Engineer: The target is the head-tail connector protein from Clostridium perfringens.

Target sequence: MKINEVDINYLKQYLIIDEDDDDTLLSIILEAGKAYIENFTGQNFSYLNSKPDITIALLSLCTDLYENREFTVKDNNTNKIVNTILNMHKIDNLG

Starting nanobody, numbered sequentially along the chain: QVQLVESGGGLVQPGRSLRLSCAASGYDGGIILWAWYRQAPGKQRELVASITIRGTTYYADSVKGRFTISRDNGKNTVYLQMNSLKPEDTAVYYCNVNLGEYWGQGTQVTVSS

Modelled complex:
Amino acid sequence: MKINEVDINYLKQYLIIDEDDDDTLLSIILEAGKAYIENFTGQNFSYLNSKPDITIALLSLCTDLYENREFTVKDNNTNKIVNTILNMHKIDNLG
Amino acid sequence: QVQLVESGGGLVQPGRSLRLSCAASGYDGGIILWAWYRQAPGKQRELVASITIRGTTYYADSVKGRFTISRDNGKNTVYLQMNSLKPEDTAVYYCNVNLGEYWGQGTQVTVSS
Repeated sequence: MKINEVDINYLKQYLIIDEDDDDTLLSIILEAGKAYIENFTGQNFSYLNSKPDITIALLSLCTDLYENREFTVKDNNTNKIVNTILNMHKIDNLG
Repeated sequence: QVQLVESGGGLVQPGRSLRLSCAASGYDGGIILWAWYRQAPGKQRELVASITIRGTTYYADSVKGRFTISRDNGKNTVYLQMNSLKPEDTAVYYCNVNLGEYWGQGTQVTVSS
């Protein structure tokens, strides 16, 4: 699954959401997650779209934003998994 | 301890402008999304505008073209420039980070003749 294939319909299936009430919020969350990954890694969309583990990071990040709204959660396992994947793709680590 | 402090509200006449500011402190995680919400008396809180870490913005239809959200990455601060204000913009305005449950005290915006 590539990140360009993740739209709000896919995200709703992933999060088990049956209604349309949150469609605007989900669109915002998806764009925020993509922006965060681009900023963190420094990579362009073409590179990121070719990496399946980046898709896992995007879905994990969107899940965290949607379901876990407590900003005091510092040791969230989702954040650790996301950070591990994103660090592997940081532009500084591409020799 | 995360704190969000809004400022810049006030009483203004229709057609005038205000600029709101929100400073975040104590947040240990990455800031992924800034948002401004507003709540008028007796109404539910509504999303007004949001901005991502890369600058991608969203605006509610009721404020599109009149309000501009921006951020200063170096200061952990988000702004809302509100132009051409209308009486229906009267509300307490709250900033929010990462859709978290903490909100600042809010800043009152009142648009009245």

Analyst: All structures and outcomes here are model predictions, with no experimental testing behind them.

Engineer: What does mutating the binder's glycine 30 to alanine do?

Analyst: It ranks worse than the starting design, our baseline. Alanine adds a methyl group and restricts the backbone in CDR1, but neither version has a reliable placement on the target, so contacts cannot explain the drop.

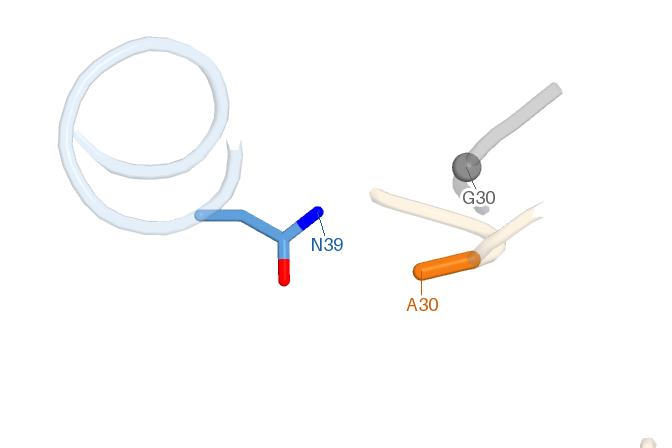
Glycine 30 to alanine near target Asn39, with the old binder laid onto the new pose, the old side chain gray, the new one orange and target residues blue. These views use one predicted model apiece and draw its polar contacts as dashes; the description keeps to bonds found in a majority of the models.

Engineer: And isoleucine 53 to serine, in CDR2?

Analyst: That mutant underperforms in silico. A branched hydrophobic side chain becomes small and polar, which may remove useful packing surface, though the binding mode is uncertain both before and after.

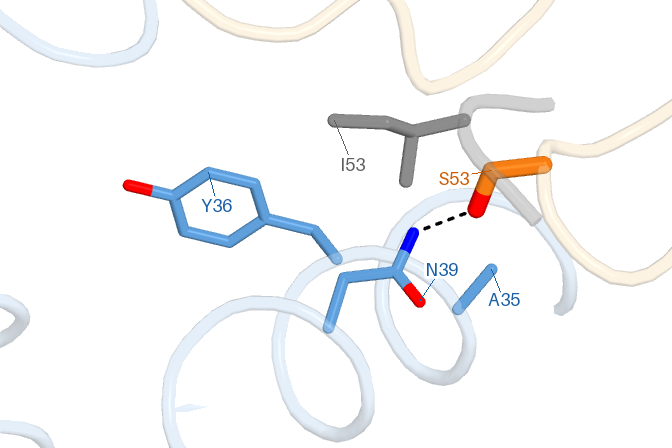
Isoleucine 53 to serine, with target Ala35, Tyr36 and Asn39.

Engineer: What about tyrosine 27 to valine, leucine 33 to phenylalanine and tyrosine 102 to phenylalanine together?

Analyst: The combination is predicted to bind worse. It removes one aromatic ring from CDR1, adds another, and takes a hydroxyl from CDR3. The placement stays unresolved, and no single mutation can be blamed.

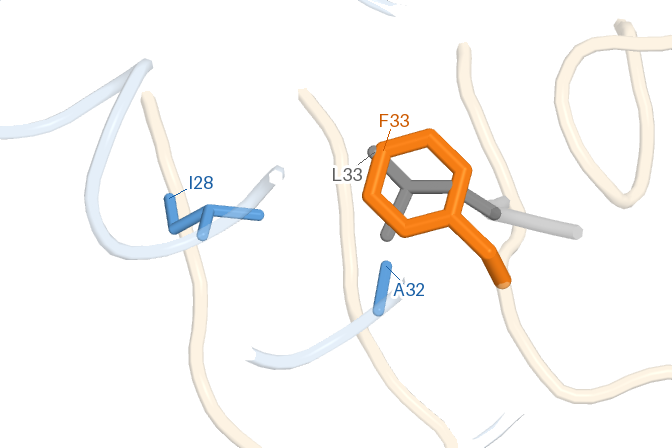
Leucine 33 to phenylalanine, with target Ile28 and Ala32.

Engineer: Suppose we change only leucine 33 to proline.

Analyst: The design ranks worse. Proline removes a backbone NH and could distort the end of CDR1, but there are no dependable contacts to check that against.

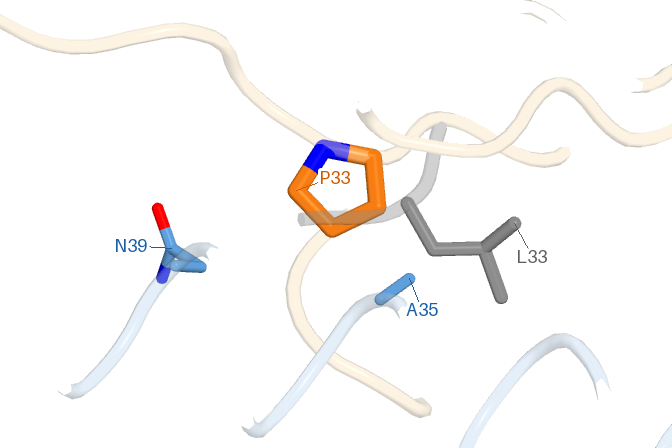
Leucine 33 to proline near target Ala35 and Asn39, with the old binder laid onto the new pose.

Engineer: How does tyrosine 102 to serine fare?

Analyst: About level with the baseline, which stays. Removing this CDR3 ring leaves the docking unsettled, and the tie suggests that the ring contributes little here.

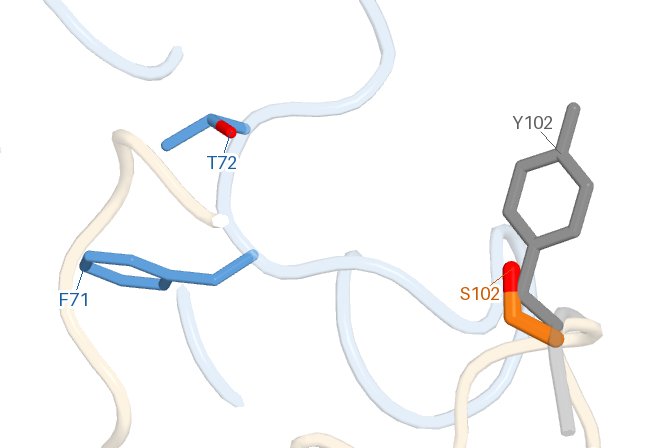
Tyrosine 102 to serine, with target Phe71 and Thr72.

Engineer: And its neighbour, glutamate 101 to proline?

Analyst: This one ranks better and becomes the baseline. The nanobody now takes a defined position against the target's helices, although Pro101 itself makes no consistent contact. The benefit may be indirect: proline could stiffen CDR3, and losing a negative charge could suit an acidic target.

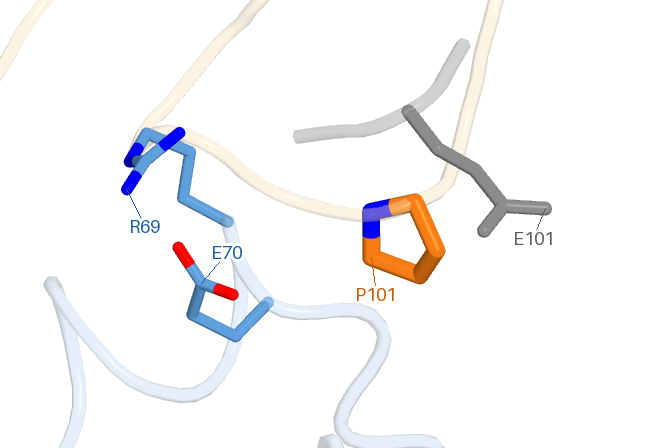
Glutamate 101 to proline, with target Arg69 and Glu70.

Engineer: What happens with leucine 99 to phenylalanine, also in CDR3?

Analyst: Predicted binding is far worse. Leu99 rests against the target's Leu25 and Ile29, and with phenylalanine the defined placement disappears. Both side chains are hydrophobic, so shape is the likely issue: a flat ring may suit this aliphatic patch less well.

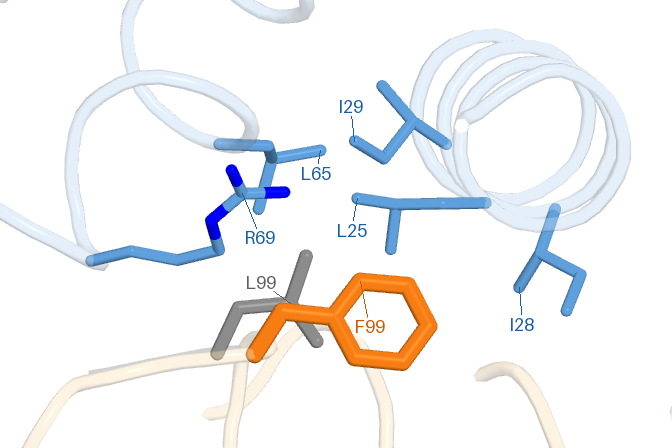
Leucine 99 to phenylalanine, with target Leu25, Ile28, Ile29, Leu65 and Arg69.

Engineer: How about threonine 52 to isoleucine?

Analyst: It underperforms by a wide margin in silico. Thr52 in CDR2 lies against target Glu31 and Ala32, whereas the mutant cannot be placed reliably. Isoleucine is larger and lacks the hydroxyl, and either difference could matter so close to a helix.

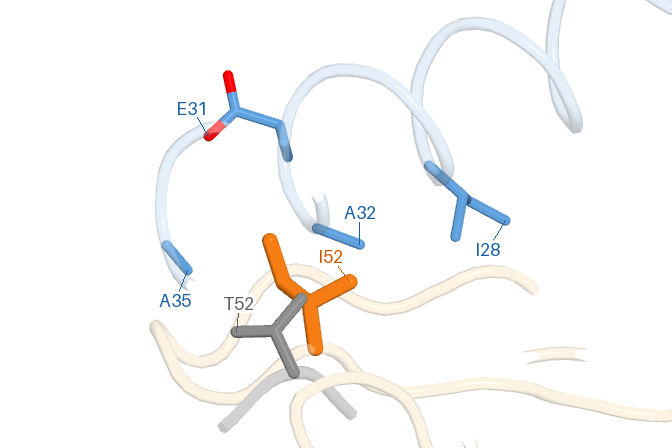
Threonine 52 to isoleucine, with target Ile28, Glu31, Ala32 and Ala35.

Engineer: What does arginine 54 to serine do?

Analyst: The ranking hardly moves, so the baseline keeps arginine. Arg54 in CDR2 touches target Ala35 and forms a salt bridge with Glu38, while serine retains only the Ala35 contact. The bridge appears dispensable, perhaps because water competes for the charges.

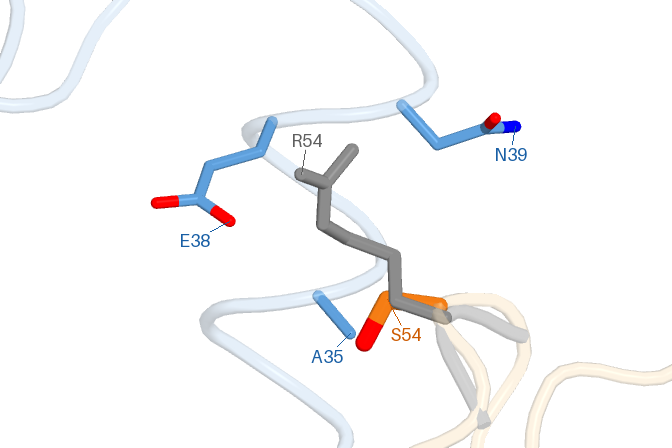
Arginine 54 to serine, with target Ala35, Glu38 and Asn39.

Engineer: And leucine 99 to tryptophan?

Analyst: It ranks far worse. Leucine's fit against target Leu25 and Ile29 gives way to an uncertain binding mode. As with phenylalanine, a bulky aromatic seems a poor match for this patch.

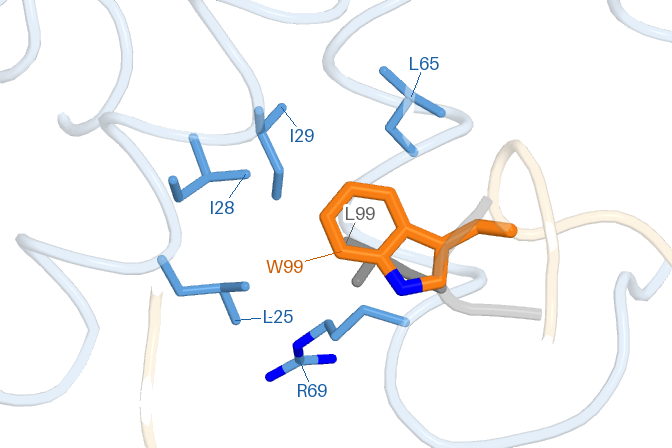
Leucine 99 to tryptophan, with target Leu25, Ile28, Ile29, Leu65 and Arg69.

Engineer: What comes of glycine 100 to threonine?

Analyst: The mutant outperforms the baseline in silico and replaces it. Gly100 has no lasting contact, but threonine reaches target Asn68. The binder's Asn98 also gains contact with target Leu65 and a backbone hydrogen bond to Asn68, and the binder's Ile32 meets target Ala32. A branched side chain in place of flexible glycine plausibly steadies CDR3 and helps seat the whole face.

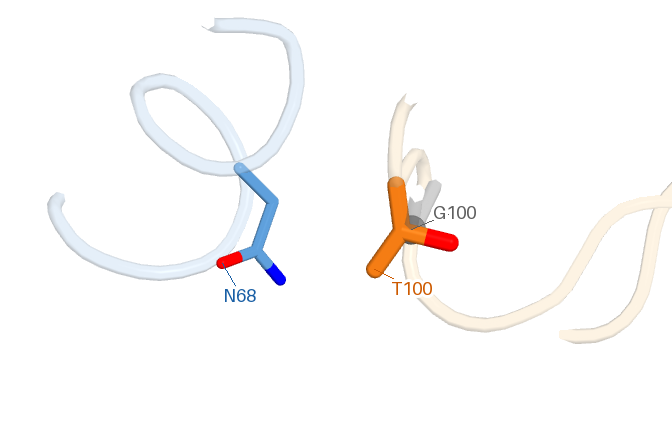
Glycine 100 to threonine, with target Asn68.

Engineer: How does tyrosine 58 to valine compare?

Analyst: It is predicted to bind much worse. Tyr58 in CDR2 spans target Thr24 and Ile28, while valine reaches only Ile28. The long, broad ring apparently covers a stretch of helix that a short side chain cannot.

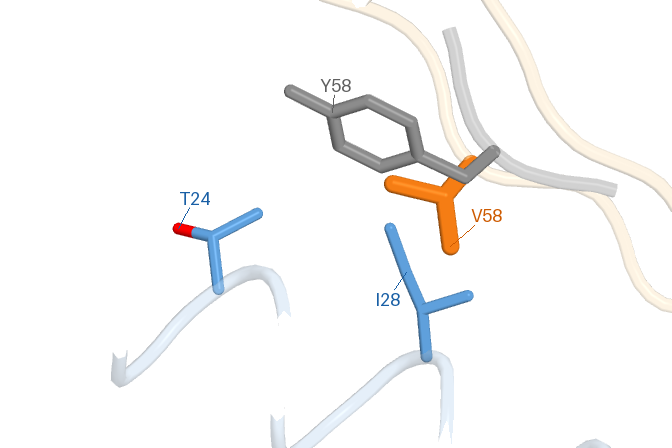
Tyrosine 58 to valine, with target Thr24 and Ile28.

Engineer: What about threonine 52 to isoleucine on this baseline?

Analyst: Again it ranks far worse. Threonine's contacts with target Glu31 and Ala32 give way to an unresolved placement, so having Thr100 in CDR3 does not rescue the swap.

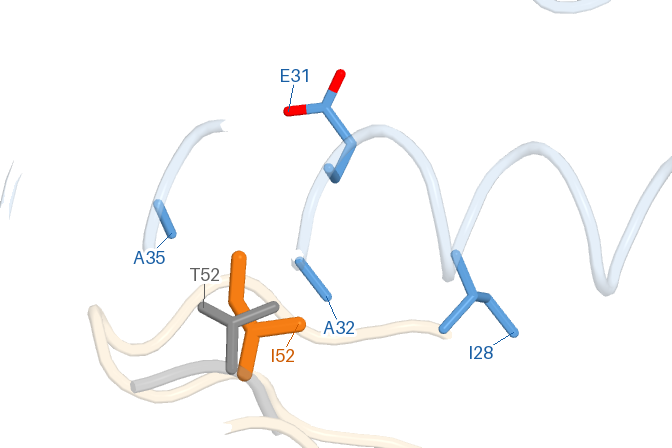
Threonine 52 to isoleucine, with target Ile28, Glu31, Ala32 and Ala35.

Engineer: Take arginine 54 to glycine, leucine 99 to phenylalanine and threonine 100 to glycine together.

Analyst: That set underperforms heavily in silico. Gly54 only grazes target Ala35, giving up arginine's contacts with Glu38 and Asn39. Phe99 keeps target Leu25 and Ile29 and adds Ile28, but loses Leu65 and the backbone-to-backbone hydrogen bond with Arg69 that Leu99 makes in this baseline. Gly100 lets go of target Asn68, and the binder's Asn98 loses its hydrogen bond there too.

The binder's Ile32 does gain target Leu61. A looser CDR3 is a plausible cause of the drop, though the three mutations cannot be separated.

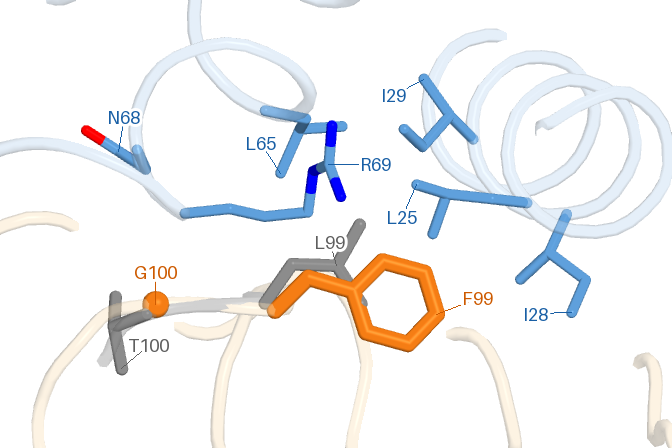
Leucine 99 to phenylalanine and threonine 100 to glycine, with target Leu25, Ile28, Ile29, Leu65, Asn68 and Arg69.

Engineer: And arginine 54 to tyrosine alone?

Analyst: Its predicted binding is much worse. Tyrosine keeps target Ala35 but loses Asn39 and the Glu38 salt bridge. Serine gave up that bridge without penalty on an earlier baseline, so the contacts alone do not explain this. The rigid ring may be awkward to accommodate.

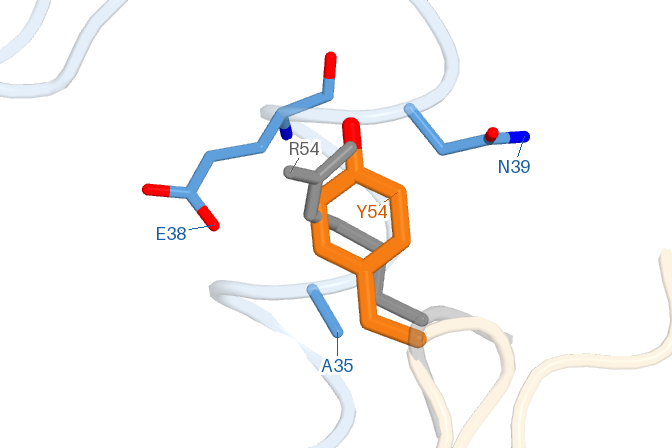
Arginine 54 to tyrosine, with target Ala35, Glu38 and Asn39.

Engineer: What about glycine 30 to aspartate, isoleucine 32 to leucine and arginine 54 to serine?

Analyst: Together they rank better, and all three enter the baseline. Where Gly30 had no stable contact, Asp30 lies against target Tyr36 and hydrogen bonds to it, a natural pairing of carboxylate and phenolic hydroxyl. Leu32 keeps isoleucine's contact with target Tyr36 but drops Ala32, and Ser54 retains only Ala35. Serine alone was neutral earlier, which points toward the CDR1 pair, but neither of those mutations is isolated.

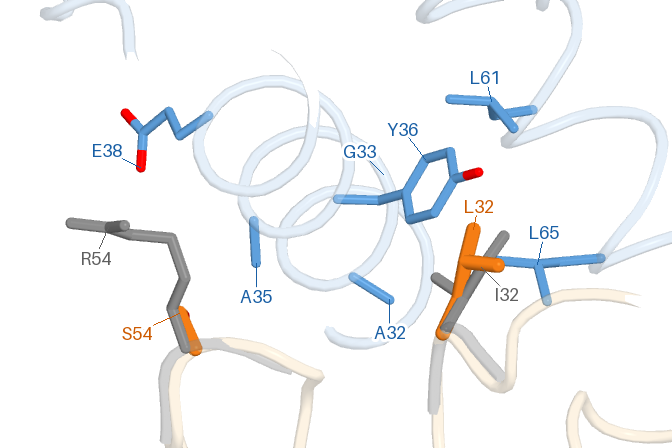
Isoleucine 32 to leucine and arginine 54 to serine, with target Ala32, Ala35, Tyr36, Glu38, Leu61 and Leu65.

Engineer: And glycine 29 to phenylalanine, threonine 52 to isoleucine and leucine 99 to phenylalanine?

Analyst: The mutant ranks worse, so the baseline stands. Phe29 in CDR1, like glycine, finds no steady partner. Ile52 keeps target Glu31 and Ala32. Phe99 holds Leu25, Ile29 and the Arg69 backbone bond, but trades Leu65 for Ile28. The binder's Leu32 gains target Ala32, while its Leu33 loses Ile28.

The larger residues can evidently be accommodated here, perhaps at the price of shifted packing, though no one mutation can be assigned the loss.

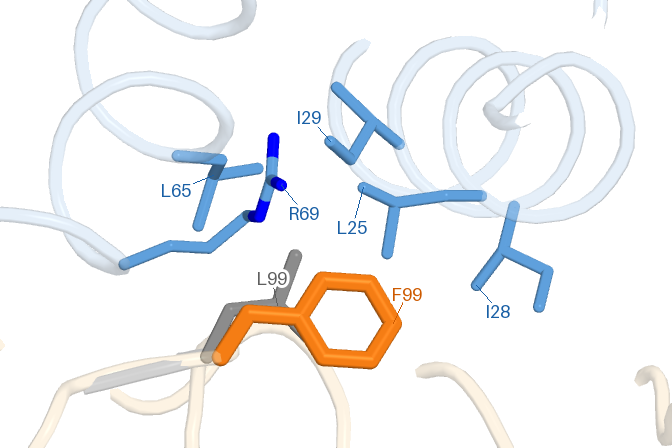
Leucine 99 to phenylalanine, with target Leu25, Ile28, Ile29, Leu65 and Arg69.

Engineer: Which design is best overall?

Analyst: The one carrying Asp30, Leu32, Ser54, Thr100 and Pro101. It ranks far better than the start, with a confidently predicted interface.

Its sequence: QVQLVESGGGLVQPGRSLRLSCAASGYDGDILLWAWYRQAPGKQRELVASITISGTTYYADSVKGRFTISRDNGKNTVYLQMNSLKPEDTAVYYCNVNLTPYWGQGTQVTVSS

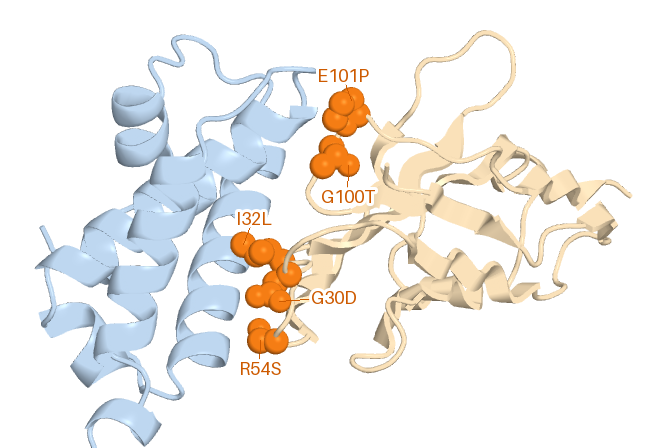
The whole final complex, with the target pale blue, the binder pale orange and side chains that differ from the start as orange spheres.

Engineer: What does this target want from a binder?

Analyst: The predictions favor close coverage of its largely hydrophobic helical face. In CDR3, that means leucine at 99 against target Leu25, Ile29 and Leu65, with its backbone bonded to Arg69. Beside it, the binder's Asn98 and Thr100 engage target Asn68, and Pro101, which may stiffen the loop, ends up against target Phe71.

In CDR2, they favor a small threonine at 52 against target Glu31 and Ala32, a hydrophobic isoleucine at 53 across Ala35, Tyr36 and Asn39, and a tyrosine at 58 spanning Thr24 and Ile28. Serine suffices at 54, without a salt bridge. In CDR1, the favored design places a hydrogen-bond acceptor at 30 and leucine at 32 against target Tyr36, with another leucine at 33 over target Ile28 and Ala32.

The predictions disfavor aromatics at binder position 99, tyrosine at 54, isoleucine at 52, serine at 53, proline at 33 and shortening 58 to valine. Matching the shape of this surface appears to matter more than adding hydrophobic bulk.